# Fitting a minibinder to the loops of a tail completion protein

This site on the tail completion protein posed a mixed chemical problem. Much of it was loop, with charged side chains and backbone groups lying close to phenylalanine, methionine and proline. A binder had to cover the greasy parts without stranding polar groups that would otherwise be satisfied by water.

Target sequence: MTPVMLTNAIKELLDEKLVDYTYTDSAGDTRTIKIYTYYLDDKRPGSGDVAPYIVVRSVSGEDGVDNSTAKCIIVACVRDESPESGYLGVVNLIERIRQILLTTGTVGKKFPLKKPLKWGIDNDPNQPYYSGYIEVDYYVGHLDDFREMPFLYE

Starting minibinder, 92 residues: SSDEEVQKLNDELLKSGSIKKAVEAARKLAEDGLFRSSFELAYLFARNFDFSPESREEFRRRMERLIKYVDDKLGDVYAEPLKAILKWFLSQ

The two are predicted to dock like this:
């Protein structure tokens, strides 16, 4: 299941690269970043609040003649009672994720990043939550895509 | 069609006589995500160019560097067809 493999590879990359990343809110509470695939934990635990978090989704794809791609949406969210701190917090987190993805290029040794990468910050925050997103495609081909080329069937 | 474009590019590269340019073109196509076109170009050039012993060795060296680059930067799925092309070429 290539989209699930891509999503998991991105999650593993972010788990590794953000292991020491923390967010300290305006109240002085420091938390690590929790990273999810597709959905937030829907068990609705007693705390109910999972921010700060990242959610990684592979949301669509395209099979072309030369390549196949999958579109990934990565959402980041922080919680902060101060609007300035919350806004800057999510901007900083998105910037960090963006740099990780661009610097890495190919995730899981299988999925090259296809530029362009797009990002944005949500203009209408759901206070005290501030969020942003990254949208980027990855190549998701496999060897069968080239099965009719003569040199593969010597 | 991409087949016509690859054949036209191959004709130009054969006319140029430049192995360096041919391998660079295959690399550029792969970097742009045009993987089938990249592999087809590499194969057509390898099949149709009039190699001397010296130019055959140059092609081998440049293809090995291309294969390593693609494997490191893009992944093994895209390196394997280029490896197959080189294996075929060396068996000729």
């Amino acid at each position: 299941m290539t989209p699930v493999m891509l999503t998991n590879a991105i999650k593993e990359l972010l788990d590794e690269k953000l292991v020491d990343y923390t967010y300290t809110d305006s109240a002085g509470d420091t938390r690590t970043i929790k990273i999810y695939t597709y959905y937030l934990d829907d068990k609705r635990p007693g705390s109910g609040d999972v921010a700060p978090y990242i959610v990684v989704r592979s949301v669509s794809g395209e099979d072309g003649v030369d390549n196949s791609t999958a579109k990934c949406i990565i959402v980041a969210c922080v919680r902060d009672e101060s609007p300035e701190s919350g806004y800057l917090g999510v901007v900083n987190l998105i910037e960090r994720i963006r740099q990780i993805l661009l610097t890495t290029g190919t995730v899981g040794k299988k999925f090259p990043l296809k530029k362009p990468l797009k990002w944005g910050i949500d203009n209408d925050p759901n206070q005290p939550y501030y969020s942003g997103y990254i949208e980027v495609d990855y190549y998701v081909g496999h060897l069968d895509d080239f099965r009719e080329m003569p040199f593969l069937y010597e | 069609s991409s087949d016509e474009e690859v054949q036209k590019l191959n004709d130009e590269l054969l006319k140029s006589g430049s192995i360096k340019k041919a391998v660079e073109a295959a690399r550029k196509l792969a970097e742009d995500g045009l993987f089938r076109s990249s592999f087809e170009l590499a194969y057509l050039f390898a099949r149709n160019f009039d190699f001397s012993p010296e130019s055959r060795e140059e092609f081998r060296r440049r293809m090995e560097r291309l294969i390593k680059y693609v494997d490191d930067k893009l992944g093994d799925v895209y390196a394997e067809p280029l490896k197959a092309i080189l294996k075929w070429f060396l068996s000729q």

Every structure and binding change here was predicted by computer, and none was observed experimentally. At each step, a script made swaps in the parent sequence, meaning the best design up to that point.

## Step 1: Asp32Leu/Arg36Tyr

Binder Asp32 only grazed the target's Tyr139. Arg36, in helix 3, lay against target Asp66 and Met149, hydrogen bonding to Asp66 through its own backbone and also to the backbone of Asp145.

The variant was predicted to bind far worse and was dropped. It had no reliable docked position from which to read contacts. Removing two charges together may have disturbed the binder or its interface, but neither swap could be blamed individually.

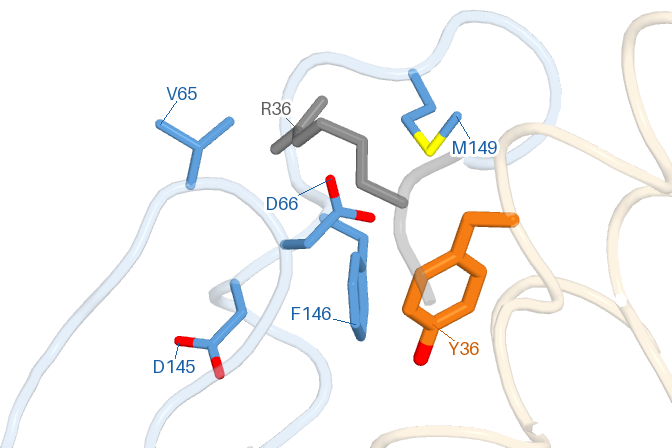
Arg36Tyr overlaid on the parent's pose, with the old side chain gray, the new one orange, and target Val65, Asp66, Asp145, Phe146 and Met149 blue. Each close-up shows one of several predicted models, with close polar atoms joined by dashes; the description keeps to bonds found in a majority of the models.

## Step 2: Ala30Leu/Pro81Val

Binder Ala30, in helix 2, had no lasting contact with the target. Pro81, in helix 5, rested on target Leu143 and Phe151.

This variant behaved as an improved binder in the model and became the parent sequence. Leu30 stayed off the interface, while Val81 touched target Phe146 and Phe151. Binder Asp76 gained a backbone-to-backbone hydrogen bond with target Lys109 and a salt bridge with Lys110. Binder Trp88 reached Phe151, although Arg36 left Met149. Replacing proline restored a backbone NH and may have let helix 5 settle better, but Leu30 could also have contributed from within the fold.

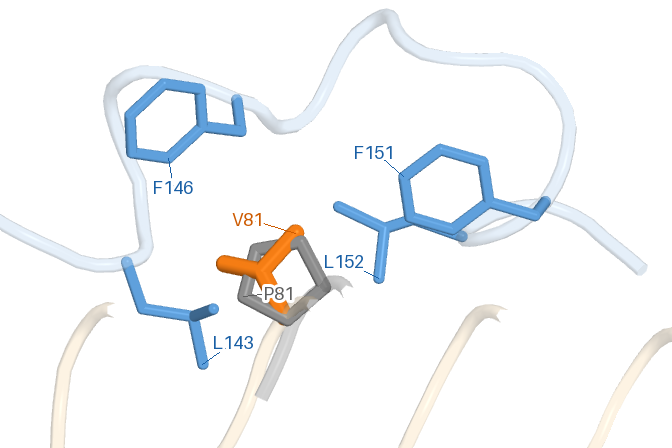
Pro81Val beside target Leu143, Phe146, Phe151 and Leu152.

## Step 3: Phe35Ile/Leu74Met

Binder Phe35, in helix 3, contacted target Asn67, Tyr139 and Phe146, with a backbone hydrogen bond to Asp66. Leu74, in helix 4, sat on target Pro112.

Following these swaps, predicted binding was weaker, so the parent stayed. Met74 still reached Pro112, and Ile35 kept the hydrogen bond and Phe146 but lost Asn67 and Tyr139. Binder Tyr78 lost its hold on target Pro112 and Gly141, and binder Arg36 lost a hydrogen bond to the target's Val65 backbone. Isoleucine probably could not span the surface that a flat ring had covered, though Met74 may have shared responsibility.

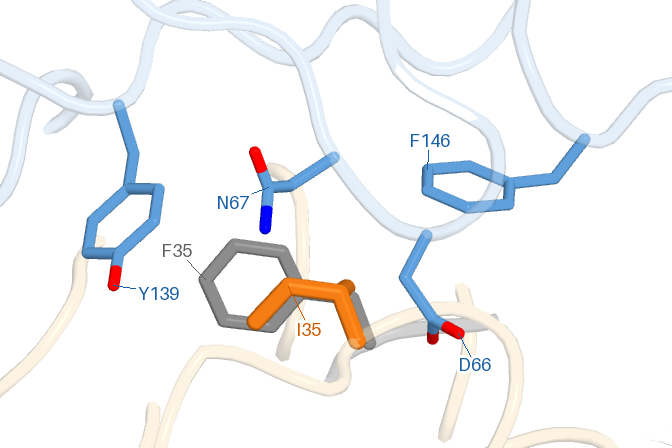
Phe35Ile with target Asp66, Asn67, Tyr139 and Phe146.

## Step 4: Ser1Thr/Gly33Pro

Binder Ser1 made no steady target contact. Gly33, in the loop before helix 3, hydrogen bonded through its backbone to target Asn67.

This pair was predicted to be highly detrimental to binding and was discarded. No dependable complex emerged. Proline was the likelier cause, since it lacks a backbone NH and cannot adopt many of the turn conformations open to glycine.

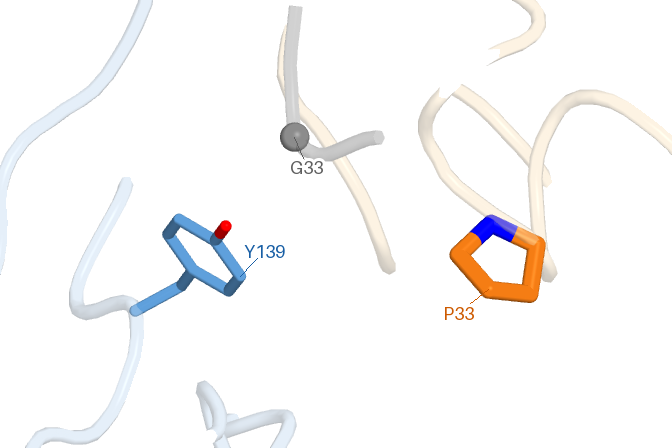
Gly33Pro overlaid on the parent's pose near target Tyr139.

## Step 5: Ser37Ile/Lys73Leu

Binder Ser37, early in helix 3, hydrogen bonded to target Asp66 through both backbone and side chain. Lys73, in helix 4, made a backbone hydrogen bond to target Thr106.

Predicted affinity fell sharply, and the parent was retained. The model could not place the variant with confidence. Isoleucine offered no side-chain donor for the carboxylate and may have crowded it, although the effect of Leu73 could not be separated out.

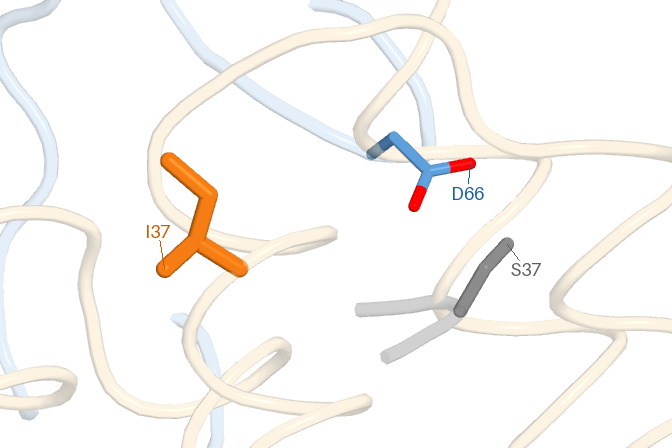
Ser37Ile overlaid on the parent's pose next to target Asp66.

## Step 6: Ile85Leu/Lys87Arg

Both positions lay in binder helix 5, where Ile85 touched target Phe151 and Lys87 had no persistent partner on the target.

The variant was predicted to bind better, and both swaps were carried forward. Leu85 still touched Phe151, and Arg87 remained off the interface. Binder Arg36 lost contact with target Phe146, and binder Trp88 with target Glu154, so the contacts did not explain the gain. One possibility was a steadier helix, as leucine and arginine both favor helices more than the residues they replaced.

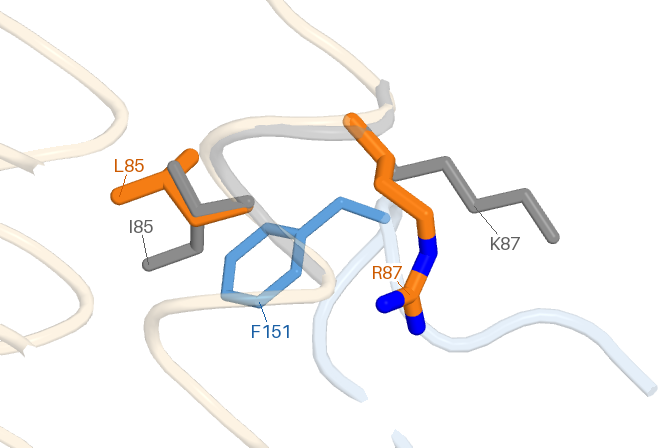
Ile85Leu/Lys87Arg shown with target Phe151.

## Step 7: Glu40Tyr/Arg65Glu

Binder Glu40, in helix 3, just brushed target Met149. Arg65, in binder helix 4, made no regular target contact.

In the model, this variant behaved as a binder roughly equivalent to the parent, which stayed in place. Tyr40 lay against Met149, while Glu65 remained out of contact. Binder Arg36 regained target Phe146, but binder Phe39 lost Met149. The new ring may simply have traded one hydrophobic contact for another.

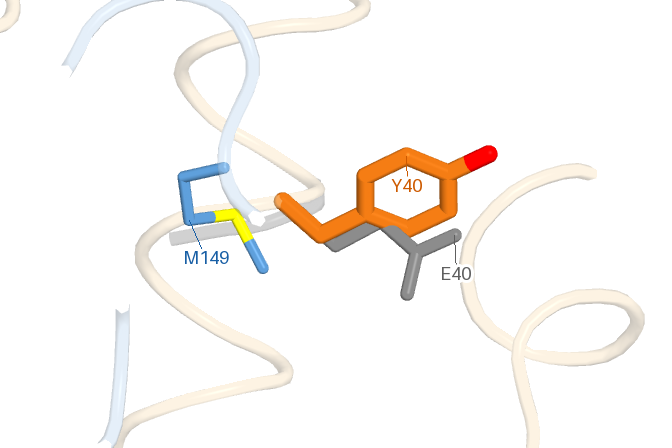
Glu40Tyr beside target Met149.

## Step 8: Ser38Ala/Ala42Gly

Binder Ser38 and Ala42 were in helix 3, and neither consistently touched the target.

After the swaps, the binder was expected to bind about as strongly as before, so they were not adopted. Neither new residue contacted the target. Both positions may have been tolerant, or helix-favoring alanine may have offset helix-loosening glycine.

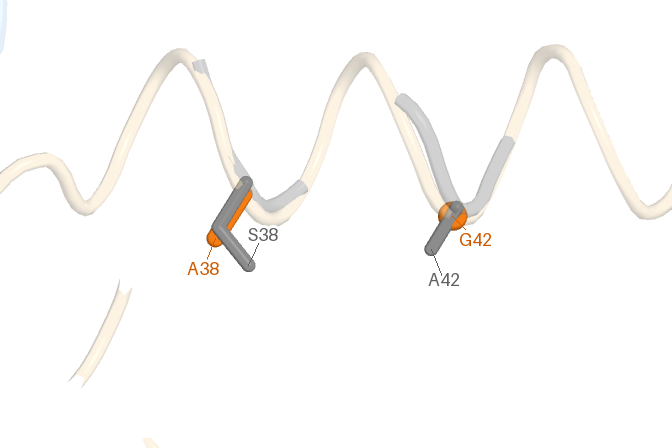
Ser38Ala/Ala42Gly, with no target residue close enough to draw.

## Step 9: Asp76Leu/Tyr78Leu

In helix 5, binder Asp76 paired its backbone with that of target Lys109 and formed a salt bridge with Lys110. Tyr78 contacted target Pro112 and Phe146 and hydrogen bonded to the Gly141 backbone.

Applied to this binder, the pair was predicted to be very damaging and was rejected. Leu76 kept the backbone bond and leaned on Lys109, but lost the salt bridge. Leu78 retained only Phe146. Extra hydrophobic character apparently could not replace two polar links and the reach of the tyrosine ring.

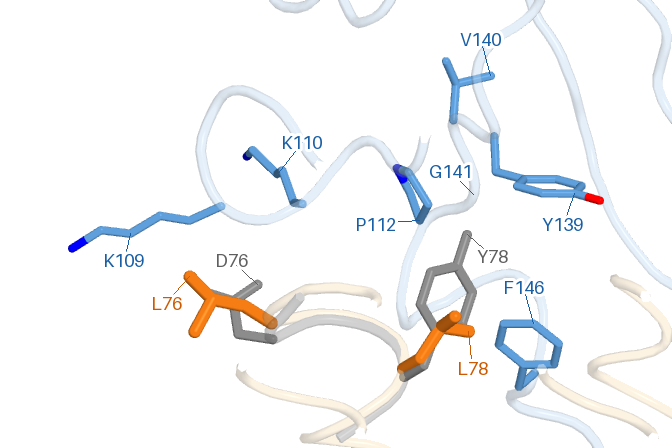
Asp76Leu/Tyr78Leu among target Lys109, Lys110, Pro112, Gly141 and Phe146.

## Step 10: Phe35Met/Tyr78Met

Both binder rings touched target Phe146. Phe35 also covered Asn67 and Tyr139, while Tyr78 reached Pro112 and bonded to Gly141.

Computed affinity went down steeply, leaving the parent unchanged. Met35 kept Tyr139 and Phe146 and made a backbone hydrogen bond to target Asp66, but lost Asn67. Met78 had no stable target contact at all. Together with step 9, this suggested that position 78 benefited from a rigid ring carrying a hydroxyl, though it was never changed alone.

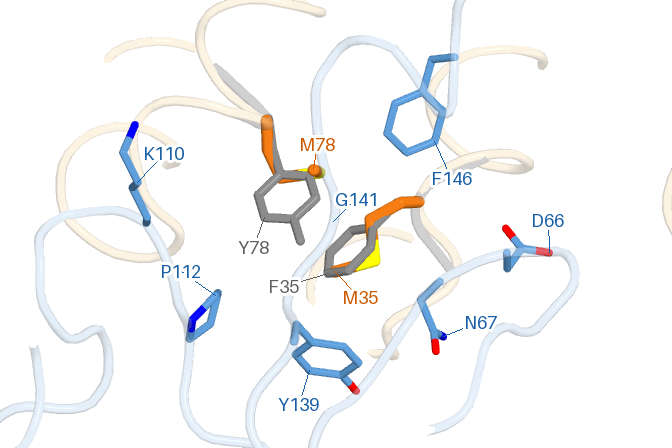
Phe35Met/Tyr78Met with target Asn67, Pro112, Tyr139, Gly141 and Phe146.

## Step 11: Arg36Tyr/Trp88Tyr

By now, binder Arg36 touched target Val65, Asp66 and Met149, formed a salt bridge with Glu148, and made backbone hydrogen bonds to Asp66. Trp88, in helix 5, rested on target Phe151.

The variant was predicted to bind about as well, and the parent was kept. Tyr36 lost the salt bridge and Val65 but preserved the backbone bonds and lay against Asp66, Phe146 and Met149. Tyr88 still met Phe151. The backbone at position 36 therefore seemed more important than its charge. This also cast suspicion on Asp32Leu in step 1, although the parent had changed since then.

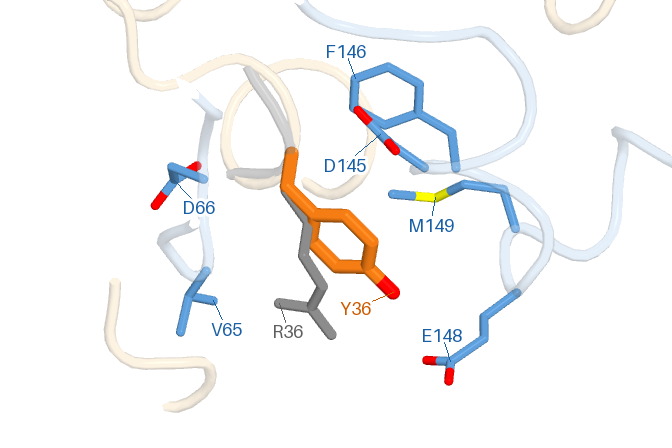
Arg36Tyr near target Val65, Asp66, Phe146, Glu148 and Met149.

## Step 12: Phe35Lys/Phe39Lys

These binder residues sat a turn apart in helix 3. Phe35 contacted target Asn67, Tyr139 and Phe146, and Phe39 contacted Phe146 and Met149.

The variant behaved as a severely compromised binder in the prediction and was set aside. No credible binding arrangement was found. Two charged amines on this largely nonpolar patch would probably have paid heavily for shedding water, while giving up the aromatic packing.

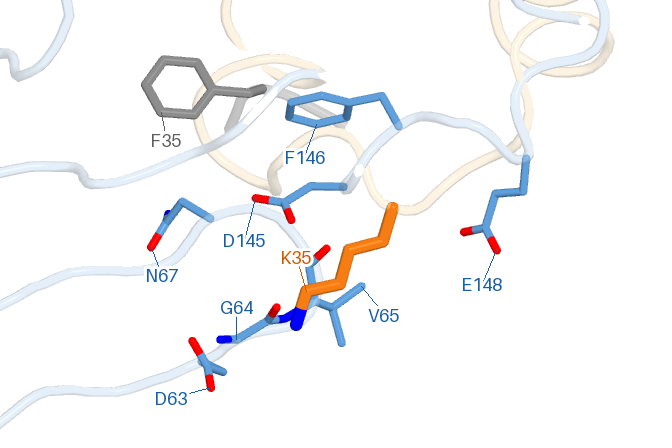
Phe35Lys overlaid on the parent's pose near target Val65, Asn67, Asp145, Phe146 and Glu148.

## Step 13: Tyr43Leu/Asp76Gly

Binder Tyr43, in helix 3, lay against target Pro150 and Phe151. Asp76 held target Lys109 by the backbone and Lys110 by charge.

With these swaps, modelled binding was much weaker, and neither was kept. The variant's position on the target was uncertain. Leucine may have covered the proline and phenylalanine rings poorly, while glycine removed the carboxylate and could have loosened helix 5.

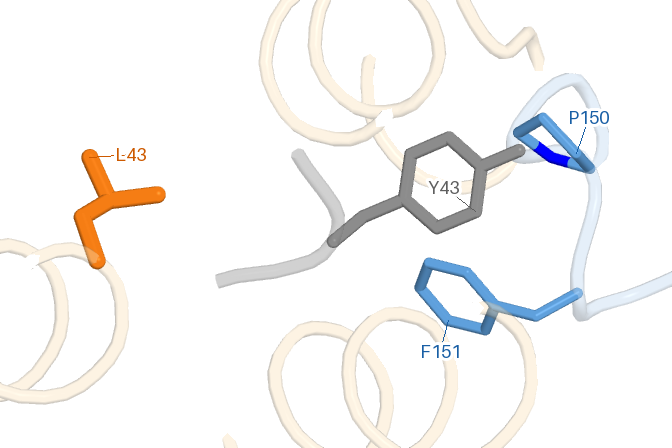
Tyr43Leu overlaid on the parent's pose beside target Pro150 and Phe151.

## Step 14: Leu74Ala/Ala84Pro

Binder Leu74 touched target Pro112, and Ala84, within helix 5, touched target Phe151 and Leu152.

The combination was predicted to be strongly detrimental, so the parent stood. Ala74 only skimmed target Thr106 and Pro112, and Pro84 kept Leu152 but lost Phe151. Binder Arg36 also lost its backbone-to-backbone bond with target Asp66. Alanine was probably too short, and proline may have distorted the helix facing Phe151.

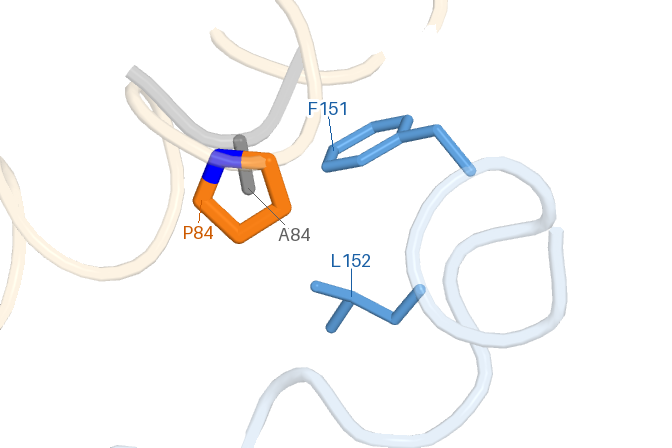
Ala84Pro with target Phe151 and Leu152.

## Step 15: Ser37His/Asp76Gln

Binder Ser37 made backbone and side-chain hydrogen bonds to target Asp66, while Asp76 engaged target Lys109 and Lys110.

Predicted affinity went down, and the variant was not retained. His37 kept both bonds and added packing against Asp66, but neighboring binder Arg36 lost its backbone-to-backbone bond to that residue. Gln76 kept the backbone bond to Lys109 and lay against it, without the Lys110 salt bridge. The missing charge, crowding by histidine, or both could have accounted for the decline.

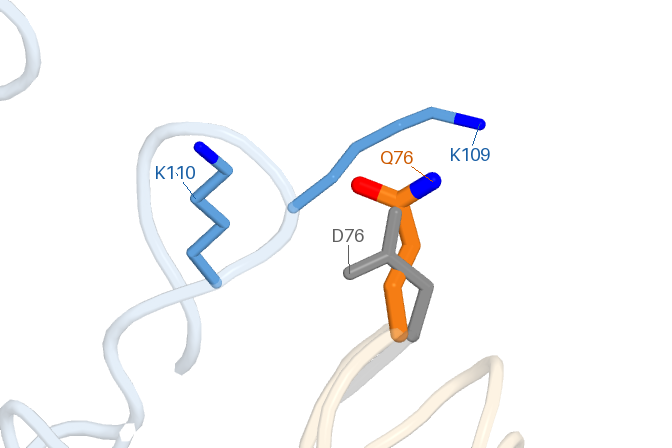
Asp76Gln beside target Lys109 and Lys110.

## What this target wanted from a binder

The best design came from step 6 and carried Ala30Leu/Pro81Val/Ile85Leu/Lys87Arg. It was predicted to bind far better than the starting design, with a confidently modelled interface.

Final sequence: SSDEEVQKLNDELLKSGSIKKAVEAARKLLEDGLFRSSFELAYLFARNFDFSPESREEFRRRMERLIKYVDDKLGDVYAEVLKALLRWFLSQ

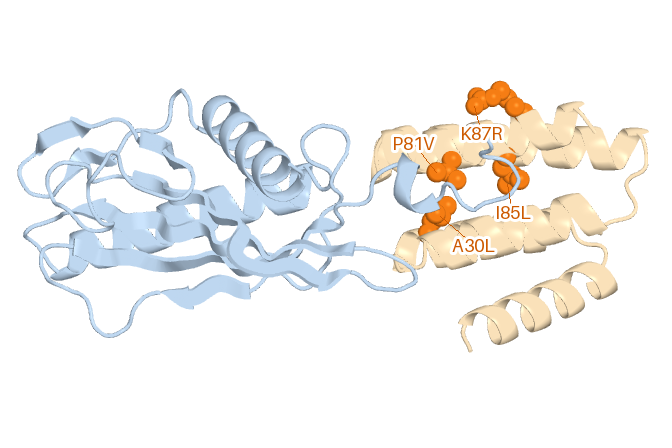
The final complex, with the target pale blue, the binder pale orange, and side chains that differ from the start as orange spheres.

Because swaps came in pairs, the preferences at single positions remained inferences. The predictions favored a hydrophobic core over the target's Phe146, Met149, Pro150 and Phe151. Binder Phe35, Phe39, Tyr43 and Tyr78 supplied aromatic rings, while Val81, Ala84, Leu85 and Trp88 lined helix 5 against Phe151. Binder Leu74 and Tyr78 covered target Pro112.

Around that core, the predictions favored precise polar partners. Binder Gly33 bonded to target Asn67, and the Arg36 backbone and a small hydrogen-bond donor at position 37 held target Asp66. A carboxylate at binder position 76 met target Lys110, and the Tyr78 hydroxyl suited the target's Gly141 backbone. Tyrosine appeared acceptable at binder positions 36, 40 and 88, without a predicted gain.

The models argued against replacing the core rings with aliphatic or charged side chains, shortening binder Leu74, removing the charge at 76, putting a greasy residue at 37, or introducing proline at 33 or 84.